The target is a NodB homology domain-containing protein from Erysipelotrichales.

Target sequence: MDNFKPSYETYKKIISDIKETGKYCDYSNAIDKDEFILMRHDIEFSIERAYNLSLVESENGFYSTYFVQITNNFYNAFSLKNMILLKQMIDNGHHIGLHYHLNGQTDFLEVRDGVRDQIRILSEMLGTKIDRFSIHRPIKEVYYHKIQIPGIYNAYAPEFFSYADEITDYTKLDVKYIADSKHHWNYGIPLGKDLTENKKIQILIHPFSWTEEGYDNFNNFKSLLNEKDDELITTLNDEFKRFSEIHNEIKNEQCYFHIDK

Starting nanobody (both chains are numbered sequentially): EVQLVESGGGLVQPGGSLRLSCAASGRGYVLLAMGWFRQAPGQEREFVALIKVSRGKTDYSDSAKGRFTISRDNAKNTVYLQMNSLKPEDTGVYFCAALFVGTTLSTYWGQGTQVTVSS

A model of the two together, with the target as the first chain:
């Protein structure tokens, strides 16, 4: 029986339970506290899903951090649509940060400088100060937990994240980490005893996994492909005279696209 | 394509009530706001009510305040206009409007639904 059901109904219970702990705070406040719960979101695949999740949060008086990539192949953070969505998330009280994609880099200084440069670019494009980042798929060679940039919060810094070193005893970690990576719960569940029995918690929820319906992994990827197809078709219709006629012809043909080479 | 489907219009006596609904869909677009406009014969289309998706903030024309209520089902991209204490001067075609963003930021219009208030 799969106990991971990433529907907005389930998510509302999670944020309600977090709020009832009295420990919920932001990266800017957590350093001074003996107890905290942080909620972070790494935006992978779809800014629209991040926007939708942020509406669920703000409608329930909850505000969190969304880390966005600017060098990935899945979305253009600077398109008109995505810029409007990100700015509305900020206006609603959420924080935007950088989700830095390593792109095969392994050098600490190159990564640090890259993070700094991309934060500046993101800040200028959004017209707001960006003061936080996370690393997409961090690797040990980068020493990602040691990256320090003045005035910038690192979501993987030791104050927020205890899992950077090899772990032999999970009961000795200062900050509990809970994540929905790969479409299941990892290291705990953000409900019940895991919220109440741990003093310091960082929770990572990927907006990609969370929808009104709450799909399993197969149907969630199917839904992503449909979302991307709809976006492409809409863009083609807006950019190309008579694409709707061409699109209808494509849909009506029973043909096998075959590349002979 | 964006589609707006209105319903709920009809004939009603003065003092009566009607509830309009409008379902919006637009694959590849994001809905930012919805609203209602109305048009009487020989008149320009006039604003009635608006609701924003992001904060649920509402705005009303002077003639609608206190009598009409706009609301939204957040999960369904559906907007409602509850119209109470209807007057003959409320007669007209009521158009749903939706602000969508895709490659551009544009307002889309429904076909309209007739509201007739007569004694």
């Amino acid at each position: 029986m799969d106990n991971f059901k990433p529907s907005y109904e389930t998510y509302k219970k999670i944020i309600s339970d977090i709020k009832e702990t009295g420990k919920y705070c932001d990266y800017s406040n957590a350093i001074d506290k003996d107890e905290f719960i942080l909620m972070r979101h790494d935006i992978e695949f779809s800014i629209e899903r991040a926007y939708n999740l942020s509406l669920v949060e703000s409608e329930n008086g909850f505000y969190s951090t969304y880390f966005v990539q600017i060098t990935n192949n899945f979305y253009n953070a600077f398109s008109l649509k995505n810029m409007i969505l990100l700015k509305q998330m900020i206006d609603n009280g959420h924080h935007i940060g950088l989700h830095y994609h390593l792109n095969g880099q392994t050098d600490f200084l190159e990564v640090r400088d890259g993070v700094r440069d991309q934060i500046r670019i993101l800040s200028e494009m959004l017209g707001t100060k960006i003061d936080r980042f996370s690393i997409h798929r961090p690797i040990k060679e980068v020493y990602y937990h040691k990256i320090q940039i003045p005035g910038i919060y690192n979501a993987y810094a030791p104050e927020f994240f205890s899992y950077a070193d090899e772990i032999t005893d999970y009961t000795k970690l200062d900050v509990k980490y809970i994540a929905d990576s790969k479409h299941h719960w990892n290291y705990g569940i953000p409900l019940g005893k895991d919220l109440t029995e741990n003093k310091k918690i960082q929770i990572l929820i990927h907006p990609f996994s969370w929808t009104e319906e709450g799909y399993d992994n197969f149907n969630n990827f199917k839904s992503l492909l449909n979302e991307k197809d709809d976006e492409l078709i809409t863009t083609l219709n807006d950019e190309f005279k008579r694409f709707s006629e061409i699109h209808n012809e494509i849909k009506n043909e029973q043909c096998y696209f075959h590349i002979d080479k | 394509e964006v589609q707006l489907v209105e319903s709920g219009g009809g004939l009603v006596q003065p003092g009566g009530s009607l509830r309009l609904s409008c379902a919006a869909s637009g694959r590849g677009y994001v809905l930012l706001a919805m609203g209602w406009f109305r048009q009487a014969p020989g008149q320009e289309r006039e604003f009635v009510a608006l609701i924003k998706v992001s904060r649920g903030k509402t705005d009303y024309s002077d003639s609608a305040k206190g009598r009409f209520t706009i609301s939204r089902d957040n999960a369904k991209n559906t907007v409602y206009l509850q119209m109470n204490s209807l007057k003959p001067e409320d007669t007209g075609v009521y158009f749903c409007a939706a602000l969508f963003v895709g490659t551009t930021l544009s307002t889309y219009w429904g076909q309209g639904t007739q509201v007739t208030v007569s004694s």

All structures and outcomes here are computed predictions, untested by experiment.

## Design 1

The nanobody takes three substitutions: glycine 28 to tryptophan in CDR1, serine 54 to asparagine in CDR2 and threonine 104 to methionine in CDR3. Gly28 lies close to target Lys81, Asp230, Glu231 and Thr234, Ser54 hydrogen-bonds to target Asn92, and Thr104 grazes target Leu80. The modelled interface deteriorates sharply, with no reliable placement. Tryptophan may be too bulky here, but its effect is not isolated.

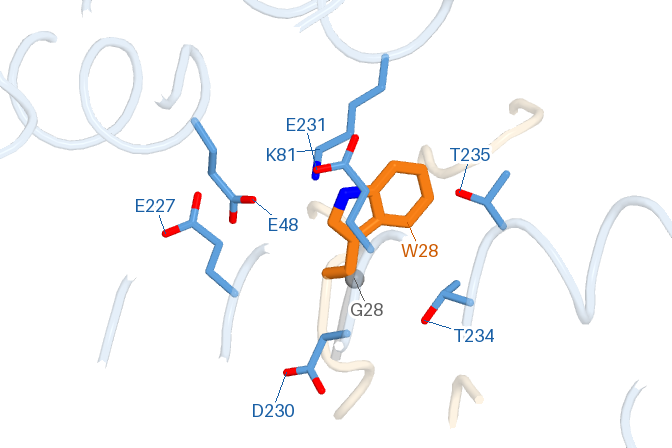
Glycine 28 to tryptophan near target Asp230, Glu231 and Thr234, with the old side chain gray, the new orange and target residues blue. Here and below, any dashes link polar atoms that lie close in one sampled model; only those that persist from model to model count as bonds in the text.

## Design 2

Glycine 28 changes to glutamine, valine 53 to phenylalanine and serine 54 to aspartate. Val53, in CDR2, lightly touches target Tyr51 and Leu55. The design is far inferior by the score and cannot be positioned with confidence. Like design 1, it alters both Gly28 and Ser54, so either could be responsible.

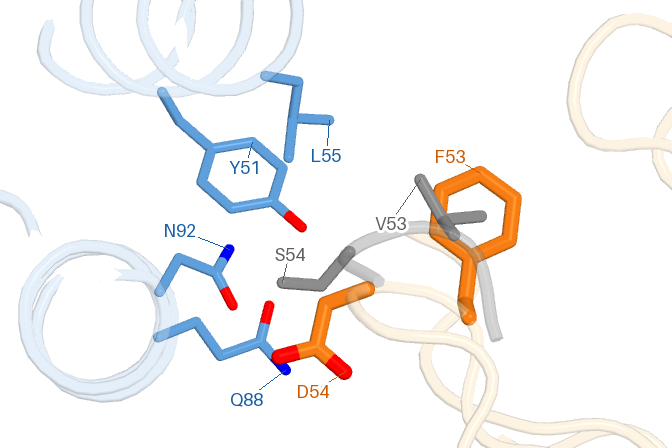
Valine 53 to phenylalanine and serine 54 to aspartate, with target Tyr51, Leu55 and Asn92.

## Design 3

The substitutions are serine 54 to alanine, threonine 104 to lysine and serine 106 to glutamate. Ser106, in CDR3, has no lasting target contact. Predicted binding is essentially unchanged. Lys104 forms a salt bridge with target Asp238, possibly offsetting the lost Ser54 hydrogen bond and lost contacts with target Asp91 and Leu80. Glu106 remains unengaged.

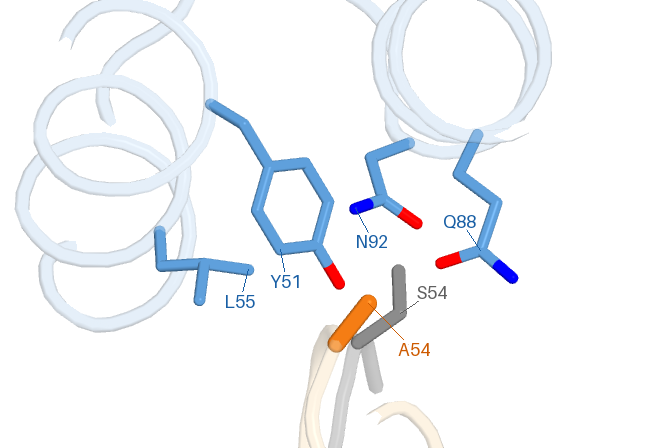
Serine 54 to alanine, with target Gln88 and Asn92.

## Design 4

This design changes tyrosine 29 to asparagine, leucine 32 to isoleucine and serine 54 to glutamate. In CDR1, Tyr29 rests on target Thr234 and hydrogen-bonds to Asp238, while Leu32 meets target Ile84. The modelled interface deteriorates. Ile32 shifts to target Gln88 and Glu54 bonds to the backbone of target Asn92. The shorter Asn29 no longer reaches target Asp238, a plausible cost.

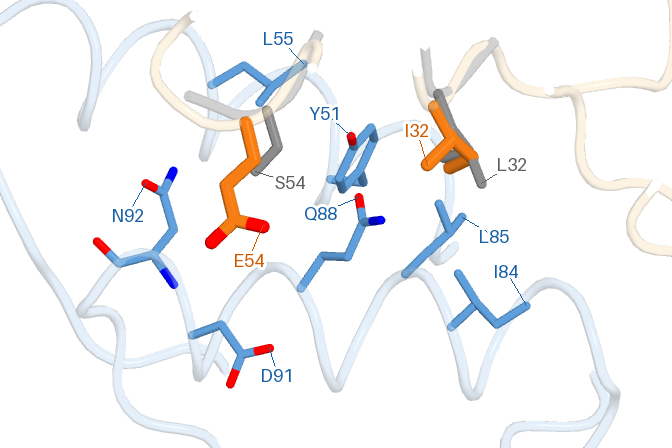
Leucine 32 to isoleucine and serine 54 to glutamate, with target Ile84, Gln88 and Asn92.

## Design 5

The only substitution is valine 30 to leucine, at a CDR1 position nestled among target Glu48, Tyr51, Lys81 and Leu85. It is predicted to weaken binding. Leu30 loses target Lys81, and nanobody Arg55 stops packing against target Asp91. The pocket probably suits valine's compact shape better.

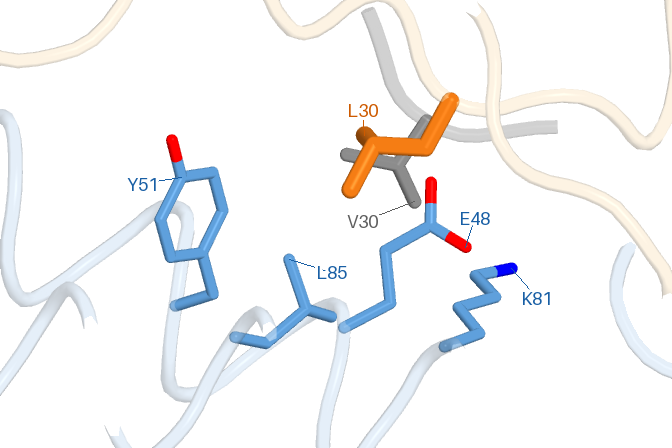
Valine 30 to leucine, with target Glu48, Tyr51, Lys81 and Leu85.

## Design 6

Two CDR1 substitutions are combined, arginine 27 to lysine and tyrosine 29 to arginine. Arg27 lies against target Asp230 in a salt bridge, and its backbone hydrogen-bonds to target Thr234. The modelled interface improves, and this design becomes the template for further substitutions. Lys27 retains the packing and backbone bond but not the salt bridge. Arg29 still rests on target Thr234 and now pairs its charge with Asp238, the likely source of the gain.

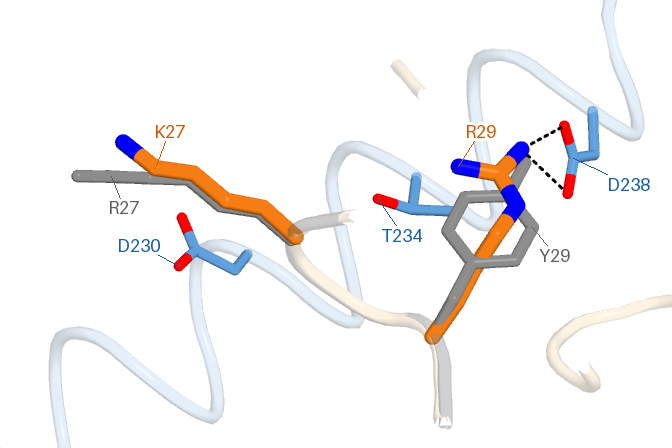
Arginine 27 to lysine and tyrosine 29 to arginine, with target Asp230, Thr234 and Asp238.

## Design 7

Serine 54 goes to arginine, valine 101 to isoleucine and glycine 102 to asparagine. In the template, Ser54 only brushes the target around Gln88 and Asn92. In CDR3, Val101 sits against target Leu80 and Lys81, and Gly102 skims Lys81. The result is inferior by the score. Arg54 meets target Gln88, Ile101 adds Ile84, and Asn102 engages Thr234 and Thr235, so the contacts do not explain the decline.

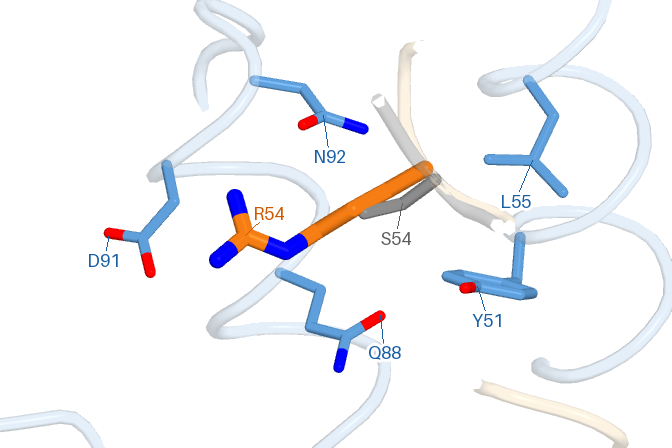
Serine 54 to arginine, with target Gln88 and Asn92.

## Design 8

Arginine 29, the partner of target Asp238, changes to leucine, along with serine 54 to proline and valine 101 to isoleucine. Binding is predicted to weaken greatly. Pro54 contacts target Leu55 and Ile101 again reaches Ile84, but Leu29 cannot form the salt bridge. That loss probably contributes, and proline may also strain CDR2.

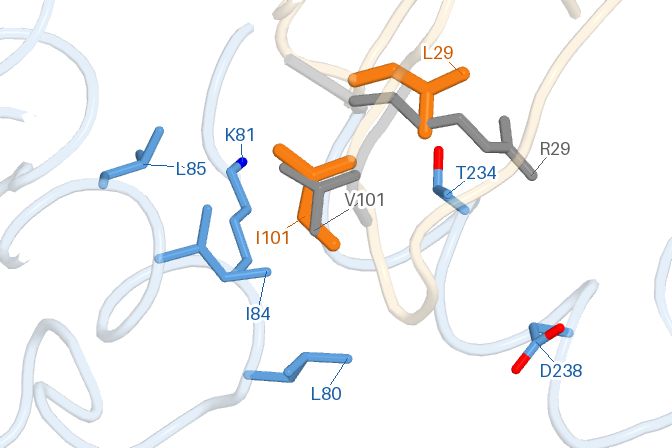
Arginine 29 to leucine and valine 101 to isoleucine, with target Lys81, Ile84 and Asp238.

## Design 9

A single substitution, glycine 28 to serine, adds a side chain beside target Asp230, Glu231 and Thr234. The modelled interface deteriorates markedly. Ser28 hydrogen-bonds to the target backbone at Asp230 and Glu231, but nanobody Lys27 and Arg29 both lose their hold on target Thr234. Together with designs 1 and 2, this suggests that the loop needs glycine's small size or backbone freedom.

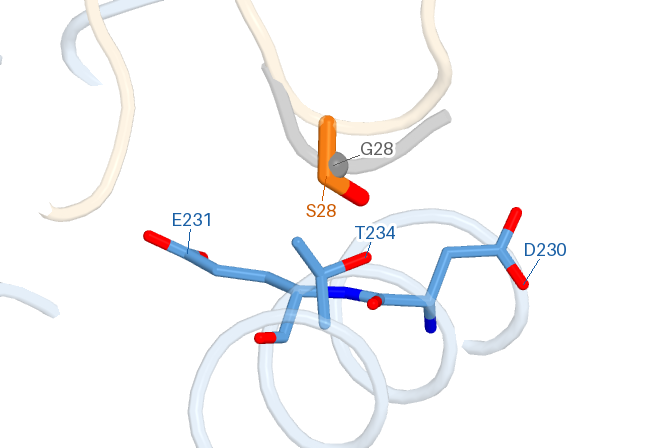
Glycine 28 to serine, with target Asp230, Glu231 and Thr234.

## Design 10

The substitutions are serine 54 to asparagine, glycine 102 to tyrosine and threonine 103 to tyrosine. Thr103 touches and hydrogen-bonds to target Asp238. By the score, the design is far inferior. Asn54 bonds to target Asn92, Tyr102 to Glu231 and Thr235, and Tyr103 to Glu239. However, nanobody Val30 loses target Tyr51 and Leu85, so the rings may push CDR1 out of position.

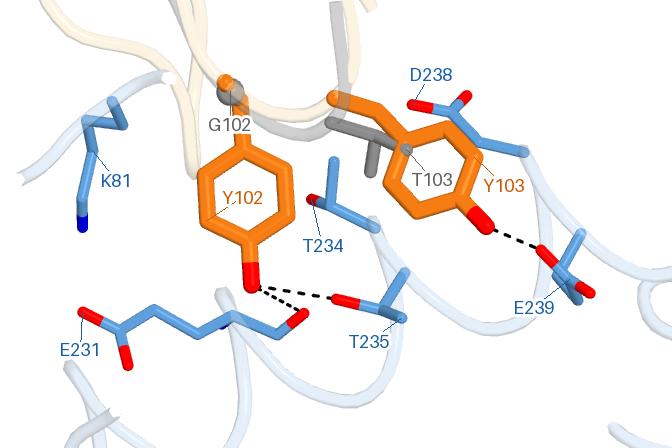
Glycine 102 and threonine 103 to tyrosine, with target Glu231, Thr235 and Glu239.

## Design 11

Lysine 27 changes to asparagine and leucine 32 to glycine. Lys27 contacts target Asp230 and Thr234, while Leu32 in this template only skirts target Tyr51, Ile84, Leu85 and Gln88. A large weakening of binding is predicted, and no dependable arrangement emerges. Removing a positive charge near an acidic residue, or loosening CDR1 with glycine, could account for it.

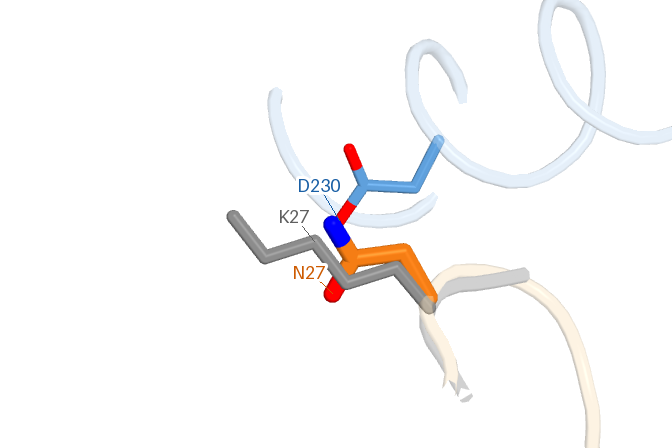
Lysine 27 to asparagine near target Asp230, overlaid on the template's pose.

## Design 12

This design combines lysine 27 to threonine, arginine 55 to valine and valine 101 to tyrosine. Arg55, in CDR2, hydrogen-bonds to target Asn92 and the backbone of Asp91. The modelled interface deteriorates severely, leaving the placement uncertain. Each CDR has a contact residue altered, so the cause cannot be assigned.

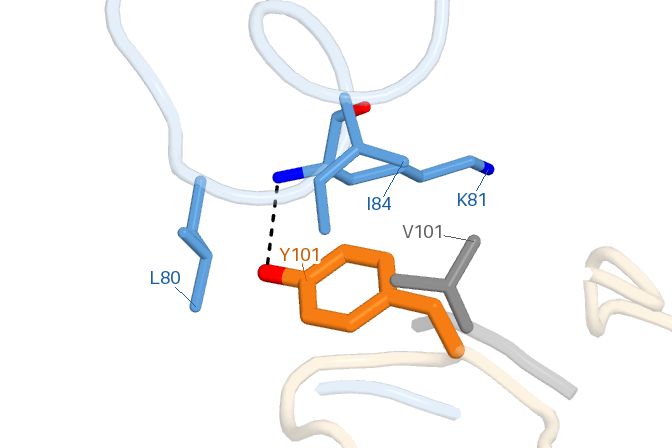
Valine 101 to tyrosine, with target Leu80, Lys81 and Ile84.

## Design 13

Valine 53 goes to arginine, glycine 102 to glutamine and threonine 104 to tyrosine. The old residues make only glancing contact, near target Leu55, Lys81 and Leu80 respectively. The design is superior by the score and becomes the template. Arg53 lies along target Leu55 and hydrogen-bonds to Asn52, Gln102 bonds to target Lys81 and Thr235, and Tyr104 leans on target Asp238. The longer polar side chains appear to fill unused space, though their separate contributions are unknown.

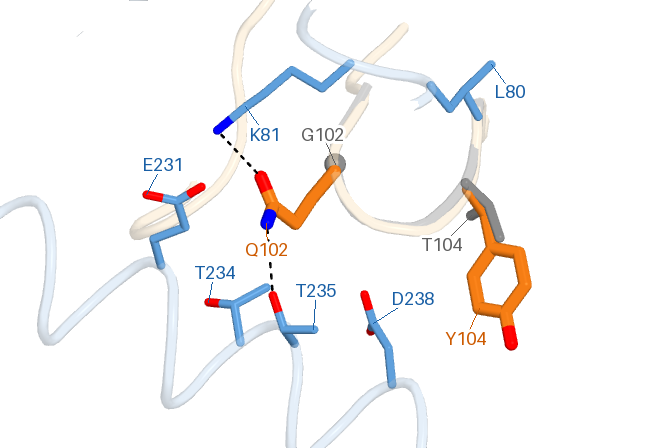
Glycine 102 to glutamine and threonine 104 to tyrosine, with target Lys81, Thr235 and Asp238.

## Design 14

The substitutions are leucine 32 to phenylalanine, arginine 55 to tyrosine and threonine 103 to proline. In the template these residues contact target Ile84, Asn92 and Asp238 respectively. Predicted binding weakens drastically, and the complex cannot be modelled with confidence. Proline cannot donate threonine's hydrogen bond, and either ring might crowd the interface.

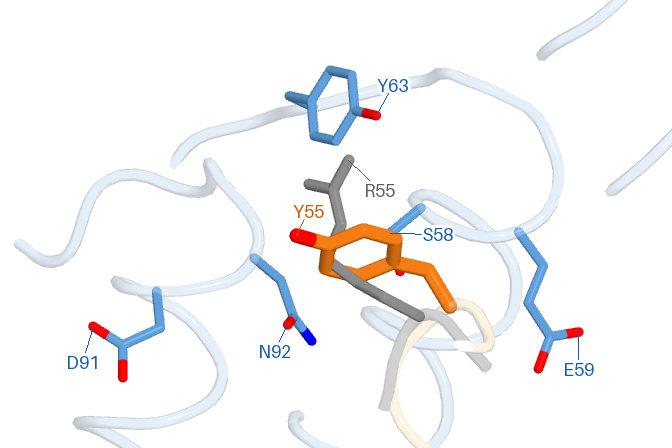
Arginine 55 to tyrosine, with target Asp91 and Asn92.

## Design 15

Arginine 29 changes to methionine, valine 30 to alanine and arginine 53 to asparagine. These residues supply the salt bridge to target Asp238, the packing around target Leu85 and the bond to target Asn52. The variant is far inferior by the score, with no trustworthy placement. Losing charge and hydrophobic contact together is a likely explanation.

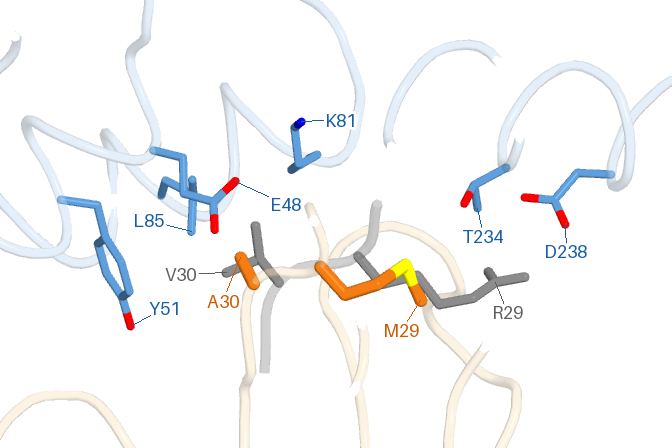
Arginine 29 to methionine and valine 30 to alanine near target Asp238 and Leu85, overlaid on the template's pose.

## Design 16

The sole substitution is arginine 55 to asparagine, at a position resting against target Asn92. The modelled interface improves, and the substitution is kept. Asn55 hardly touches the target, while nanobody Ser54 now bonds to target Asn92 through its backbone instead of its side chain. The smaller residue may let CDR2 settle, although the contacts alone do not show why.

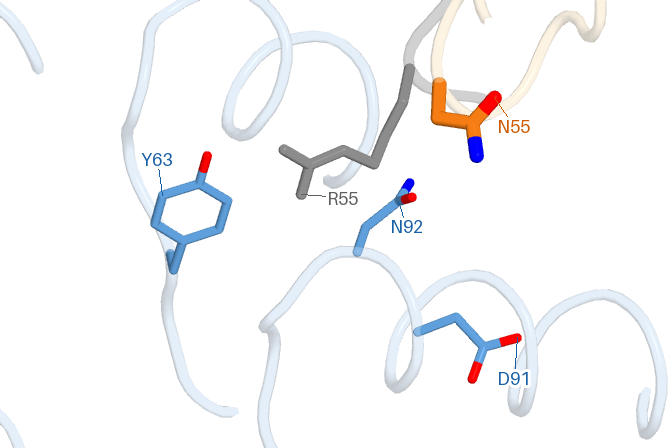
Arginine 55 to asparagine, with target Asp91 and Asn92.

## What the predictions favor

Design 16 is the best overall, far superior to the start by the score and with a confidently modelled interface. It carries the substitutions of designs 6, 13 and 16.

Final nanobody: EVQLVESGGGLVQPGGSLRLSCAASGKGRVLLAMGWFRQAPGQEREFVALIKRSNGKTDYSDSAKGRFTISRDNAKNTVYLQMNSLKPEDTGVYFCAALFVQTYLSTYWGQGTQVTVSS

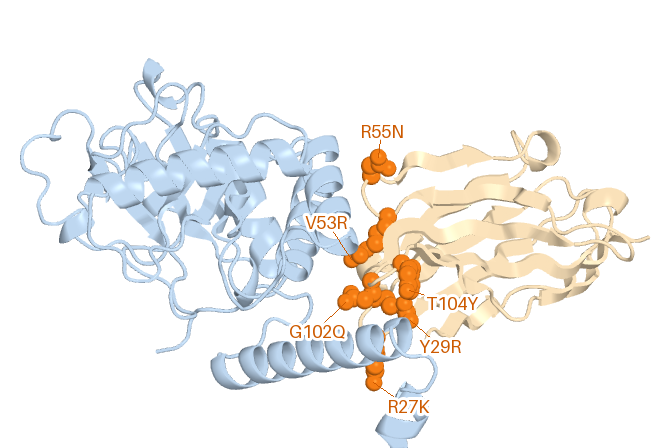
The final complex, with the target pale blue, the nanobody pale orange and the substituted side chains as orange spheres.

Along the target helix bearing Asp230, Thr234, Thr235 and Asp238, the predictions favor positive and hydrogen-bonding side chains: Lys27, Arg29, Gln102 and Thr103, with Tyr104 alongside. The target patch of Leu80, Lys81, Ile84 and Leu85 suits the aliphatic Val30, Leu32, Val101 and Leu105. Toward the other edge, the long Arg53 reaches target Asn52, the small Ser54 bonds to target Asn92 with Asn55 beside it, and framework Arg72 and Asn74 engage target Glu59.

The clearest things to avoid are a side chain at nanobody position 28 and leucine in place of Val30. Evidence from combined substitutions also argues against uncharged residues at 27 or 29 and against replacing Thr103. Extra contacts appear to be of little use when they displace CDR1.